A site that mixes greasy side chains with charged ones poses a chemical problem: a binder has to bury the former without cutting the latter off from water or a polar partner. Here that surface is formed by a helical stretch and nearby loops of an IS1 family transposase sequence from Flavobacteriaceae, and the binder is a nanobody of 122 residues. All structures and binding effects described here come from computation, and none is an experimental finding.

Target sequence: MKYIHCKVFGHDFYISRHVTNFVKEYTCNNCKKEFTTDSSGNITALTPKFKEINQVLGNIHNRRITKARKKLNSDLNLLAFKH

Starting nanobody: QVQLVESGGGLVQPGGSLRLSCAASGFTIDDAAMGWYRQAPGKQRELVARFIGSVVALYADSVKGRFTISGDNAKNTVYLQMNSLKPEDTAVYYCNADLGFFGPYDDEYNYWGQGTQVTVSS

Here is the predicted structure of the unmutated complex.
Amino acid sequence: MKYIHCKVFGHDFYISRHVTNFVKEYTCNNCKKEFTTDSSGNITALTPKFKEINQVLGNIHNRRITKARKKLNSDLNLLAFKH
Amino acid sequence: QVQLVESGGGLVQPGGSLRLSCAASGFTIDDAAMGWYRQAPGKQRELVARFIGSVVALYADSVKGRFTISGDNAKNTVYLQMNSLKPEDTAVYYCNADLGFFGPYDDEYNYWGQGTQVTVSS
Repeated sequence: MKYIHCKVFGHDFYISRHVTNFVKEYTCNNCKKEFTTDSSGNITALTPKFKEINQVLGNIHNRRITKARKKLNSDLNLLAFKH
Repeated sequence: QVQLVESGGGLVQPGGSLRLSCAASGFTIDDAAMGWYRQAPGKQRELVARFIGSVVALYADSVKGRFTISGDNAKNTVYLQMNSLKPEDTAVYYCNADLGFFGPYDDEYNYWGQGTQVTVSS
């Protein structure tokens, strides 16, 4: 039974989703249970509440990436005019 | 620049209610993990409630069912409605904005209000 194996030997995680640069979702290769990084960096069960939190965090992360890409493109255009 | 301005603290009898406000500037509250923390004398500052991206509310077990965190994006303001207040709720309440929730330098991206005193006493 995979549950007993993880209880005795611990979980064997792979990253199943990158929510942000810091917050990850993990799945155990053995028992298939899902986990996530909480806001303090600790690993905890990926409950329905944490799935809701991670969706919001992912949306904020993507919005910030989009803003950063637009600023970089603007700065590169300004640098091109300095020649 | 980021600023948080708290209001609404005061003296109240047990069983009473207060509503705290935190007006934010320099960022929009839907782009942050907003929160209320409290600190009683001689104790560590503790999380009371968190409002992530103006969508997800989280509460400490000690306040569940009594406190409600909410926000008004148009006013860029977060609220803490405190009902059924008890003497153990007496503390300085701080508004917090965590704009660095996604990075390793949380202190550089964490902003705090000055605090507002809440006193629950007979």

Residues are numbered sequentially along each chain, without an antibody numbering scheme. Each design is compared with the parent sequence, meaning the best one up to that point. The first parent is the starting nanobody, which the model cannot place on the target with confidence.

## Design 1: positions 31 and 101

Asp31Glu + Phe101Leu makes predicted binding stronger, and a well-defined pose appears. In CDR1, Glu31 forms a salt bridge with the target's Lys67 and a backbone hydrogen bond to its Arg64. In CDR3, Leu101 rests against the target's Leu57, Ile60 and Arg64. Glutamate reaches farther than aspartate, and leucine may fit a helical surface more easily than a rigid ring, but the pairing leaves the credit shared. Both changes are carried forward.

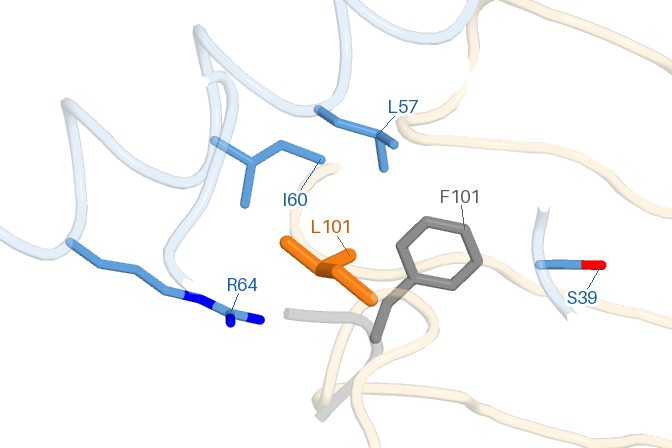
Phe101Leu, with the old side chain in gray, the new one in orange and the target's Ser39, Leu57, Ile60 and Arg64 in blue. Throughout, dashed lines are the polar contacts of just the one model drawn; the text goes by what most predictions agree on, which may be fewer bonds.

## Design 2: positions 53 and 105

For Gly53Tyr + Tyr105Trp, the prediction is a large decline from the parent sequence. Gly53 in CDR2 only grazes the target's Val56 and Ile60, while Tyr105 in CDR3 lies against its Phe22. The variant has no reliable pose. Both changes add bulk, so either could crowd the interface, and both are dropped.

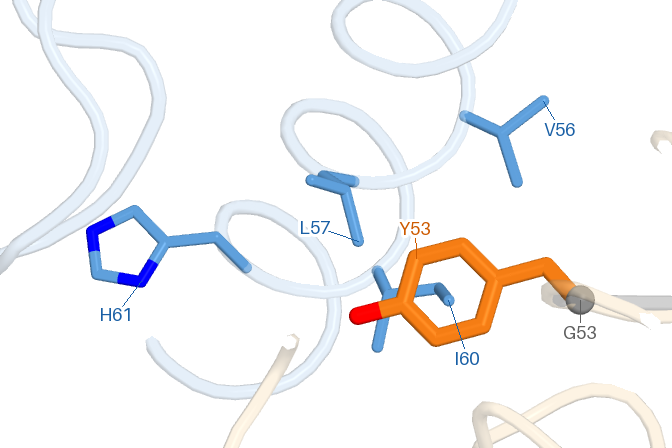
Gly53Tyr laid onto the parent's pose, with the target's Val56, Leu57, Ile60 and His61.

## Design 3: positions 55 and 56

Where Val55Tyr + Val56Glu is made, predicted affinity falls steeply. Both CDR2 valines sit against the target's Val56, and the binder's Val56 also meets the target's Glu52. With them replaced, the model finds no convincing placement. A glutamate here would plausibly repel the target's Glu52, though the bulky tyrosine could also be responsible. The valines stay.

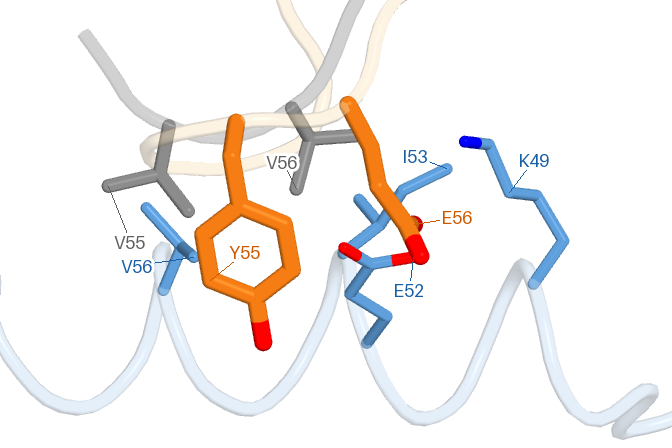
Val55Tyr + Val56Glu laid onto the parent's pose, with the target's Lys49, Glu52, Ile53 and Val56.

## Design 4: positions 30 and 102

For the Asp30Glu + Phe102Tyr variant, computed affinity stays about level with the parent sequence. Asp30 in CDR1 has a backbone hydrogen bond to the target's Arg63, whereas Glu30 merely brushes that residue and Ile60. In CDR3, Tyr102 keeps phenylalanine's contacts with the target's Ser39 and Leu57 and adds Val23. The binder's Ile52 also reaches the target's Leu57. Gains and losses may cancel, and neither change is kept.

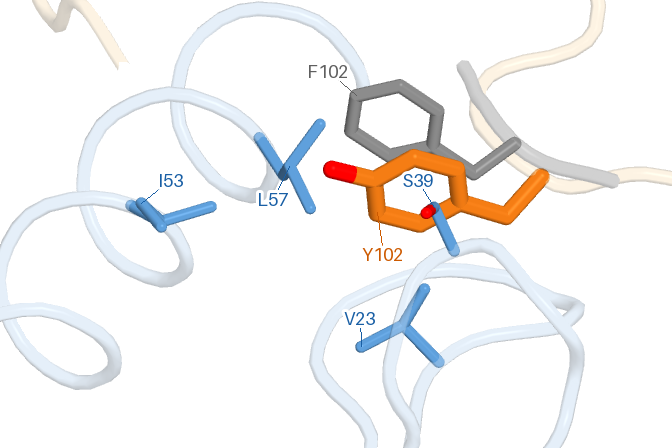
Phe102Tyr with the target's Val23, Ser39, Ile53 and Leu57.

## Design 5: positions 101 and 102

The Leu101Tyr + Phe102Tyr variant is predicted to be a worse binder than the parent sequence. Its pose is uncertain, so the packing of Leu101 on the target's Leu57, Ile60 and Arg64 has no clear replacement. Since design 4 tolerates Tyr102, suspicion falls on Tyr101, whose ring may be too large for that spot. The pair is discarded.

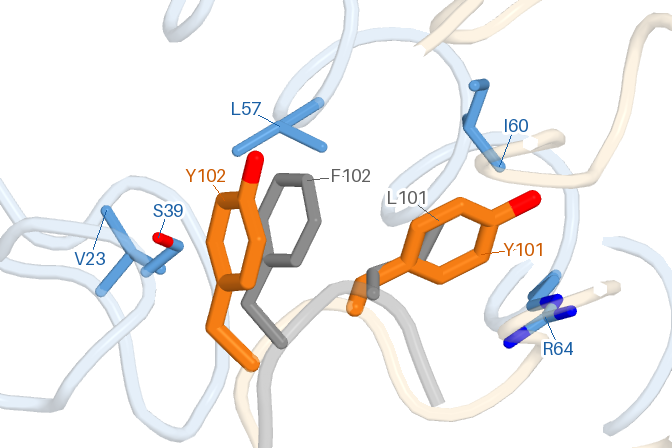
Leu101Tyr + Phe102Tyr with the target's Val23, Ser39, Leu57, Ile60 and Arg64.

## Design 6: position 53

Gly53Leu makes predicted binding much weaker. Glycine's light touch on the target's Val56 and Ile60 gives way to a complex with no dependable pose, even though leucine matches those neighbours chemically. There may be no room for a side chain, or CDR2 may need a backbone shape that only glycine adopts easily. Either would also fit design 2. Gly53 remains.

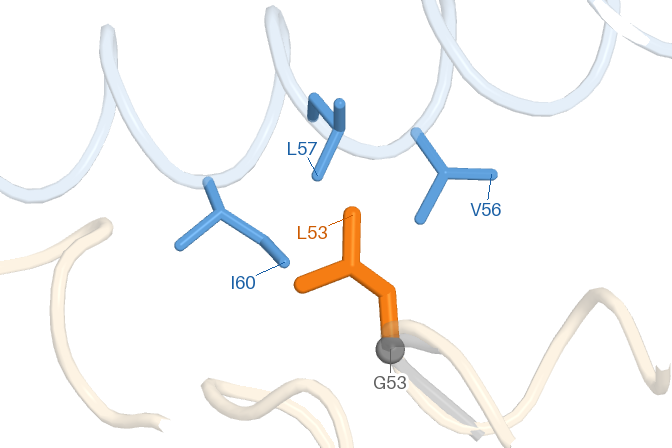
Gly53Leu laid onto the parent's pose, with the target's Val56, Leu57 and Ile60.

## Design 7: positions 102 and 105

With Phe102Tyr + Tyr105Phe, the prediction shows no real departure from the parent sequence. Tyr102 adds the target's Val23 and Asp38 to Ser39 and Leu57, and the binder's Ile52 again reaches that leucine. Phe105, however, has no lasting contact, where tyrosine lay against the target's Phe22. Either the effects offset each other or both are small. The parent is unchanged.

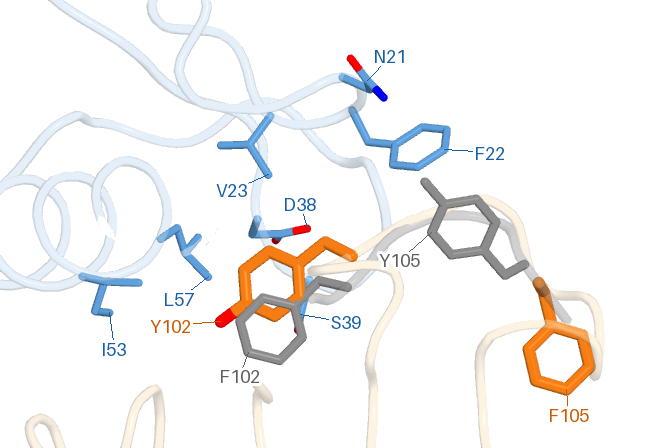
Phe102Tyr + Tyr105Phe with target residues including Phe22, Val23, Asp38, Ser39 and Leu57.

## Design 8: positions 56 and 104

Where Val56Asn + Pro104Leu is made, modelled affinity drops sharply. In the parent, the binder's Val56 meets the target's Glu52 and Val56, and Pro104 in CDR3 sits against its Phe22. The variant cannot be placed reliably. Asparagine makes a nonpolar contact polar, while losing proline may loosen the loop; their effects cannot be separated. Neither is adopted.

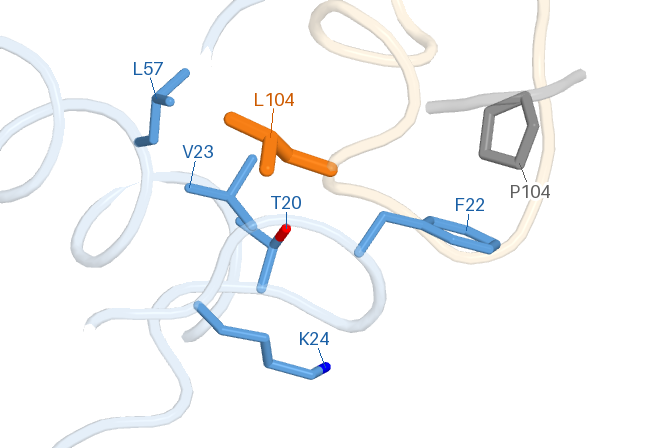
Pro104Leu laid onto the parent's pose, with target residues including Thr20, Phe22 and Val23.

## Design 9: positions 52 and 104

For the Ile52Gly + Pro104Ile variant, predicted affinity falls far below that of the parent sequence. Ile52 in CDR2 normally presses on the target's Ile53, and Pro104 on its Phe22, but no clear pose survives here. Glycine removes a hydrophobic side chain entirely, and proline's restraint on CDR3 is again lost. Either could account for the result, and both original residues stay.

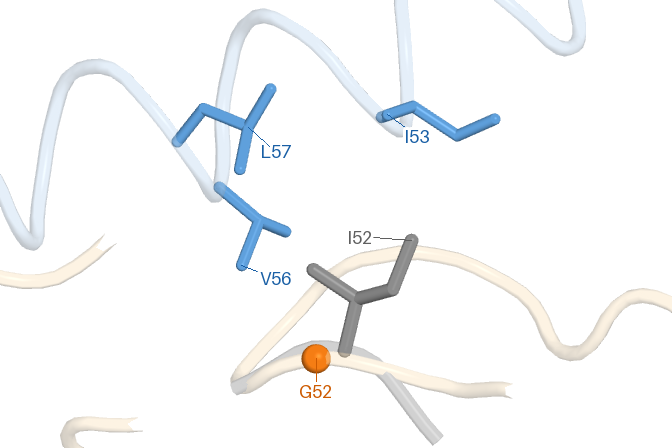
Ile52Gly laid onto the parent's pose, with the target's Ile53, Val56 and Leu57.

## Design 10: position 33

The Ala33Ile variant is predicted to be a better binder than the parent sequence. Alanine at this CDR1 position makes no consistent contact, whereas isoleucine reaches the target's Leu57, already touched by the binder's Leu101 and Phe102. The longer side chain probably fills a gap in that hydrophobic cluster. As the only change, it earns the credit and is carried forward.

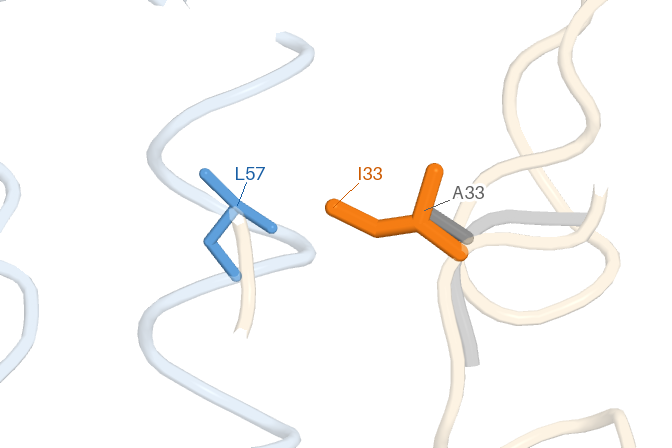
Ala33Ile with the target's Leu57.

## Design 11: positions 32 and 102

Ala32Val + Phe102Tyr makes computed binding stronger. In CDR1, Val32 skims the target's Ile60, as alanine did, and now Arg64 too. Tyr102 adds the target's Phe22 to Ser39 and Leu57, and the binder's Arg50 gains a hydrogen bond to that serine. Tyr102 brought no net gain in earlier pairings, so the benefit could come from Val32 or from tyrosine in its new surroundings. Both enter the parent sequence.

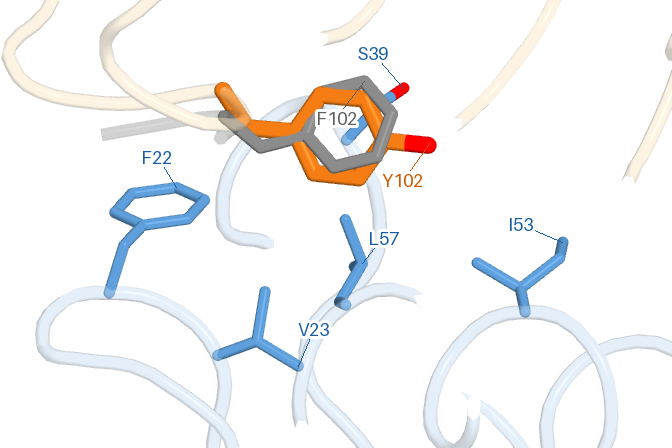
Phe102Tyr with the target's Phe22, Val23, Ser39, Ile53 and Leu57.

## Design 12: position 52

For Ile52Asp, the prediction is a steep decline from the parent sequence. The binder's Ile52 now nestles among the target's Ile53, Val56 and Leu57, and aspartate leaves no trustworthy pose. The likely cost is lost hydrophobic packing, compounded by a charge that those neighbours cannot satisfy. Isoleucine is retained.

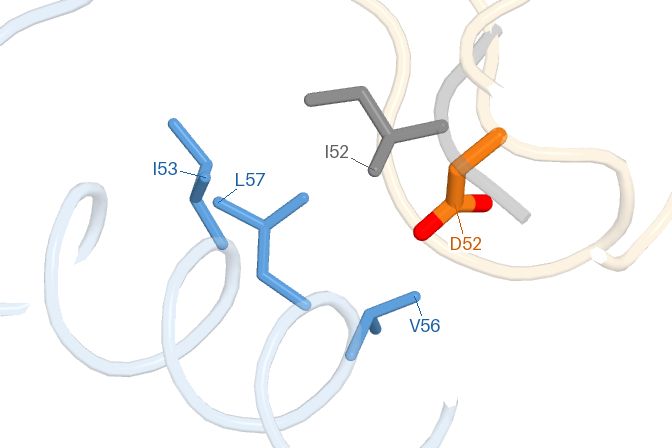
Ile52Asp laid onto the parent's pose, with the target's Ile53, Val56 and Leu57.

## Design 13: positions 52 and 53

Where Ile52Met + Gly53Ser is made, expected affinity falls a long way. The parent's contacts, Ile52 with the target's Ile53, Val56 and Leu57 and Gly53 lightly with its Val56 and Ile60, give way to an uncertain placement. Methionine is hydrophobic but lacks isoleucine's branched shape, and even serine may be too much at position 53. Either could be the cause, and neither is kept.

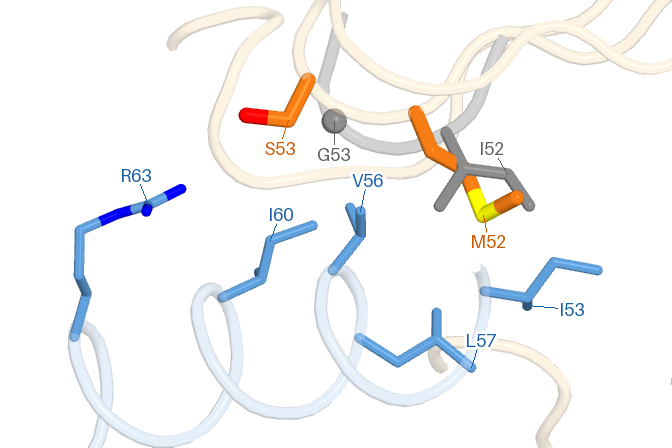
Ile52Met + Gly53Ser with the target's Ile53, Val56, Leu57, Ile60 and Arg63.

## Design 14: positions 30 and 58

For the Asp30Ser + Leu58Thr variant, predicted affinity rises relative to the parent sequence. Ser30 brushes the target's Ile60 and Arg63, just as aspartate does by this stage. In CDR2, Thr58 keeps leucine's contact with the target's Ile53 but gives up Lys49, which now hydrogen-bonds to the backbone of the binder's Ala57. The binder's Glu31 also settles against the target's Arg63. Smaller side chains may let their neighbours sit better, though neither change is tested alone. Both are carried forward.

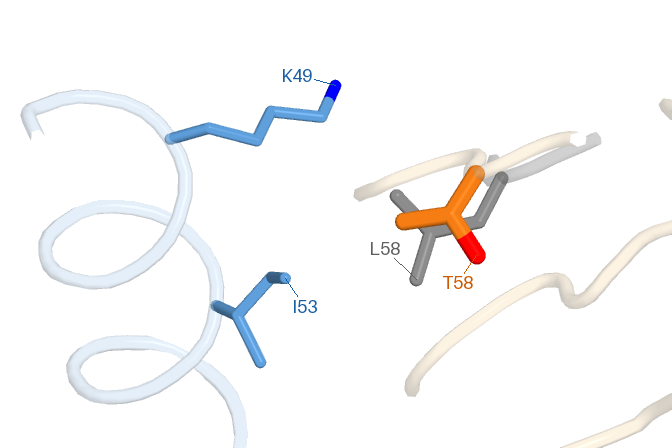
Leu58Thr with the target's Lys49 and Ile53.

## Design 15: positions 31 and 52

The Glu31Asp + Ile52Glu variant is predicted to be a far worse binder than the parent sequence, and its pose is unresolved. The parent's Glu31 now lies along the target's Arg63, forms a salt bridge with it and keeps the backbone hydrogen bond to Arg64. Aspartate may be too short for that arrangement. However, Glu52 in the binder puts a charge against the target's Ile53, Val56 and Leu57, which by analogy with design 12 could suffice. Both changes are dropped.

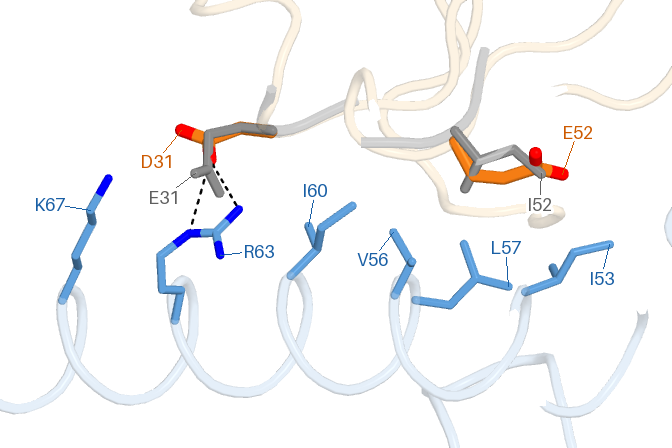
Glu31Asp + Ile52Glu with target residues including Ile53, Val56, Leu57, Arg63 and Lys67.

## Design 16: position 101

Leu101Phe makes predicted binding weaker. Restoring the original phenylalanine keeps the contacts with the target's Leu57, Ile60 and Arg64 and adds Thr20, but the binder's Glu31 no longer lies against the target's Arg63. The ring may nudge the interface out of its best fit, consistent with the suspicion about tyrosine in design 5. Touching more of the target does not help here, and Leu101 stays.

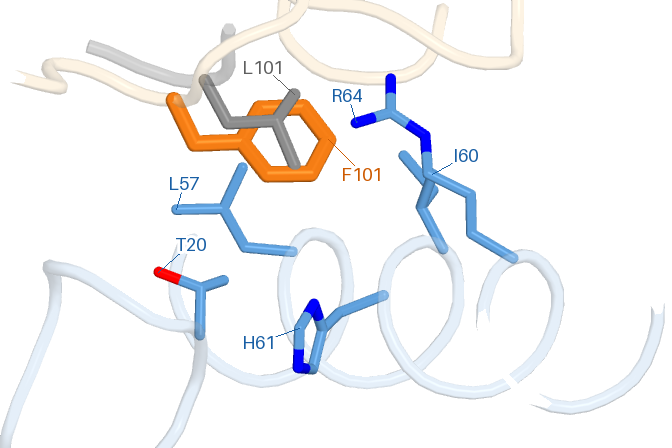
Leu101Phe with the target's Thr20, Leu57, Ile60, His61 and Arg64.

## Design 17: positions 50 and 102

For Arg50Asn + Tyr102Phe, the prediction is a decline from the parent sequence. In CDR2, the shorter Asn50 loses arginine's hydrogen bond to the target's Ser39. Phe102 holds the target's Ser39 and Leu57 but lets go of Phe22 and Val23, and the binder's Glu31 loses its packing on the target's Arg63. A weakened hold on the target's loops is a plausible cause, though it cannot be assigned to one change. Neither is kept.

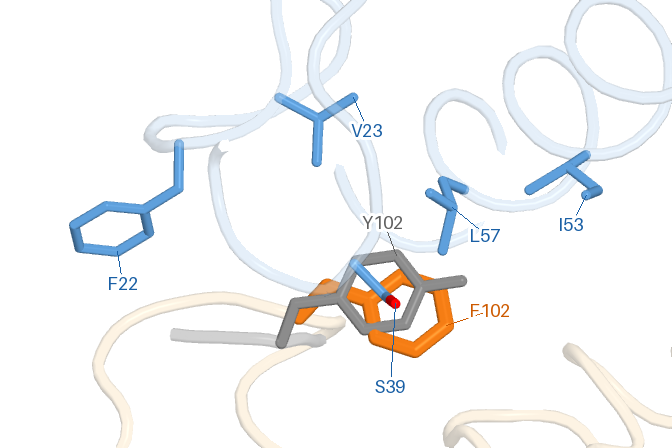
Tyr102Phe with the target's Phe22, Val23, Ser39, Ile53 and Leu57.

## What the predictions favor

The best overall is design 14, which carries Asp30Ser + Asp31Glu + Ala32Val + Ala33Ile + Leu58Thr + Phe101Leu + Phe102Tyr. It is predicted to bind far better than the starting nanobody, with a confidently modelled interface.

Final nanobody: QVQLVESGGGLVQPGGSLRLSCAASGFTISEVIMGWYRQAPGKQRELVARFIGSVVATYADSVKGRFTISGDNAKNTVYLQMNSLKPEDTAVYYCNADLGLYGPYDDEYNYWGQGTQVTVSS

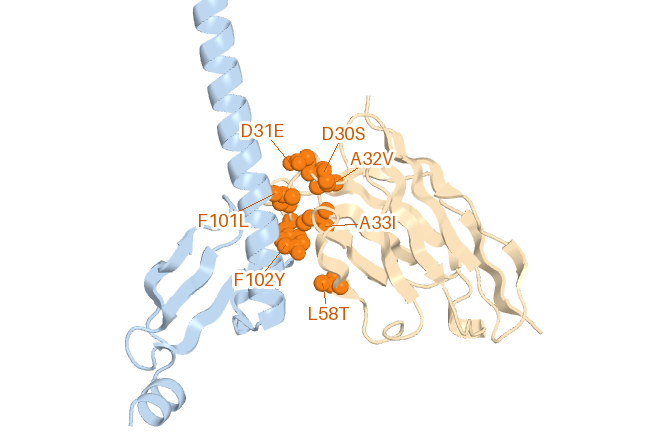
The final complex, with the target in pale blue, the binder in pale orange and side chains that differ from the start as orange spheres.

The predictions favor close-fitting aliphatic side chains over the target's Ile53, Val56, Leu57 and Ile60. The binder's Ile33, Ile52 and Leu101 converge on the target's Leu57, and each is supported by a change made alone. The binder's Val55, Val56 and Thr58 extend that cover along the helix. On the target's loops, the favored arrangement has the binder's Tyr102 against Phe22, Val23 and Ser39 and its Pro104 against Phe22, although that support comes from paired changes.

Polar contacts ring this core. The binder's Glu31 pairs with the target's Arg63, and its Arg50 bonds to the target's Ser39. Backbone hydrogen bonds link the binder's Glu31 and Leu99 to the target's Arg64, and its Ala57 to the target's Lys49.

The predictions argue most clearly against charge at binder position 52, replacing Gly53, and an aromatic ring at 101. Polar residues at binder position 56 and loss of Pro104 also look risky, though neither is isolated. Added bulk is favored where it appears to fill a gap, as at position 33, and disfavored where the fit already seems close.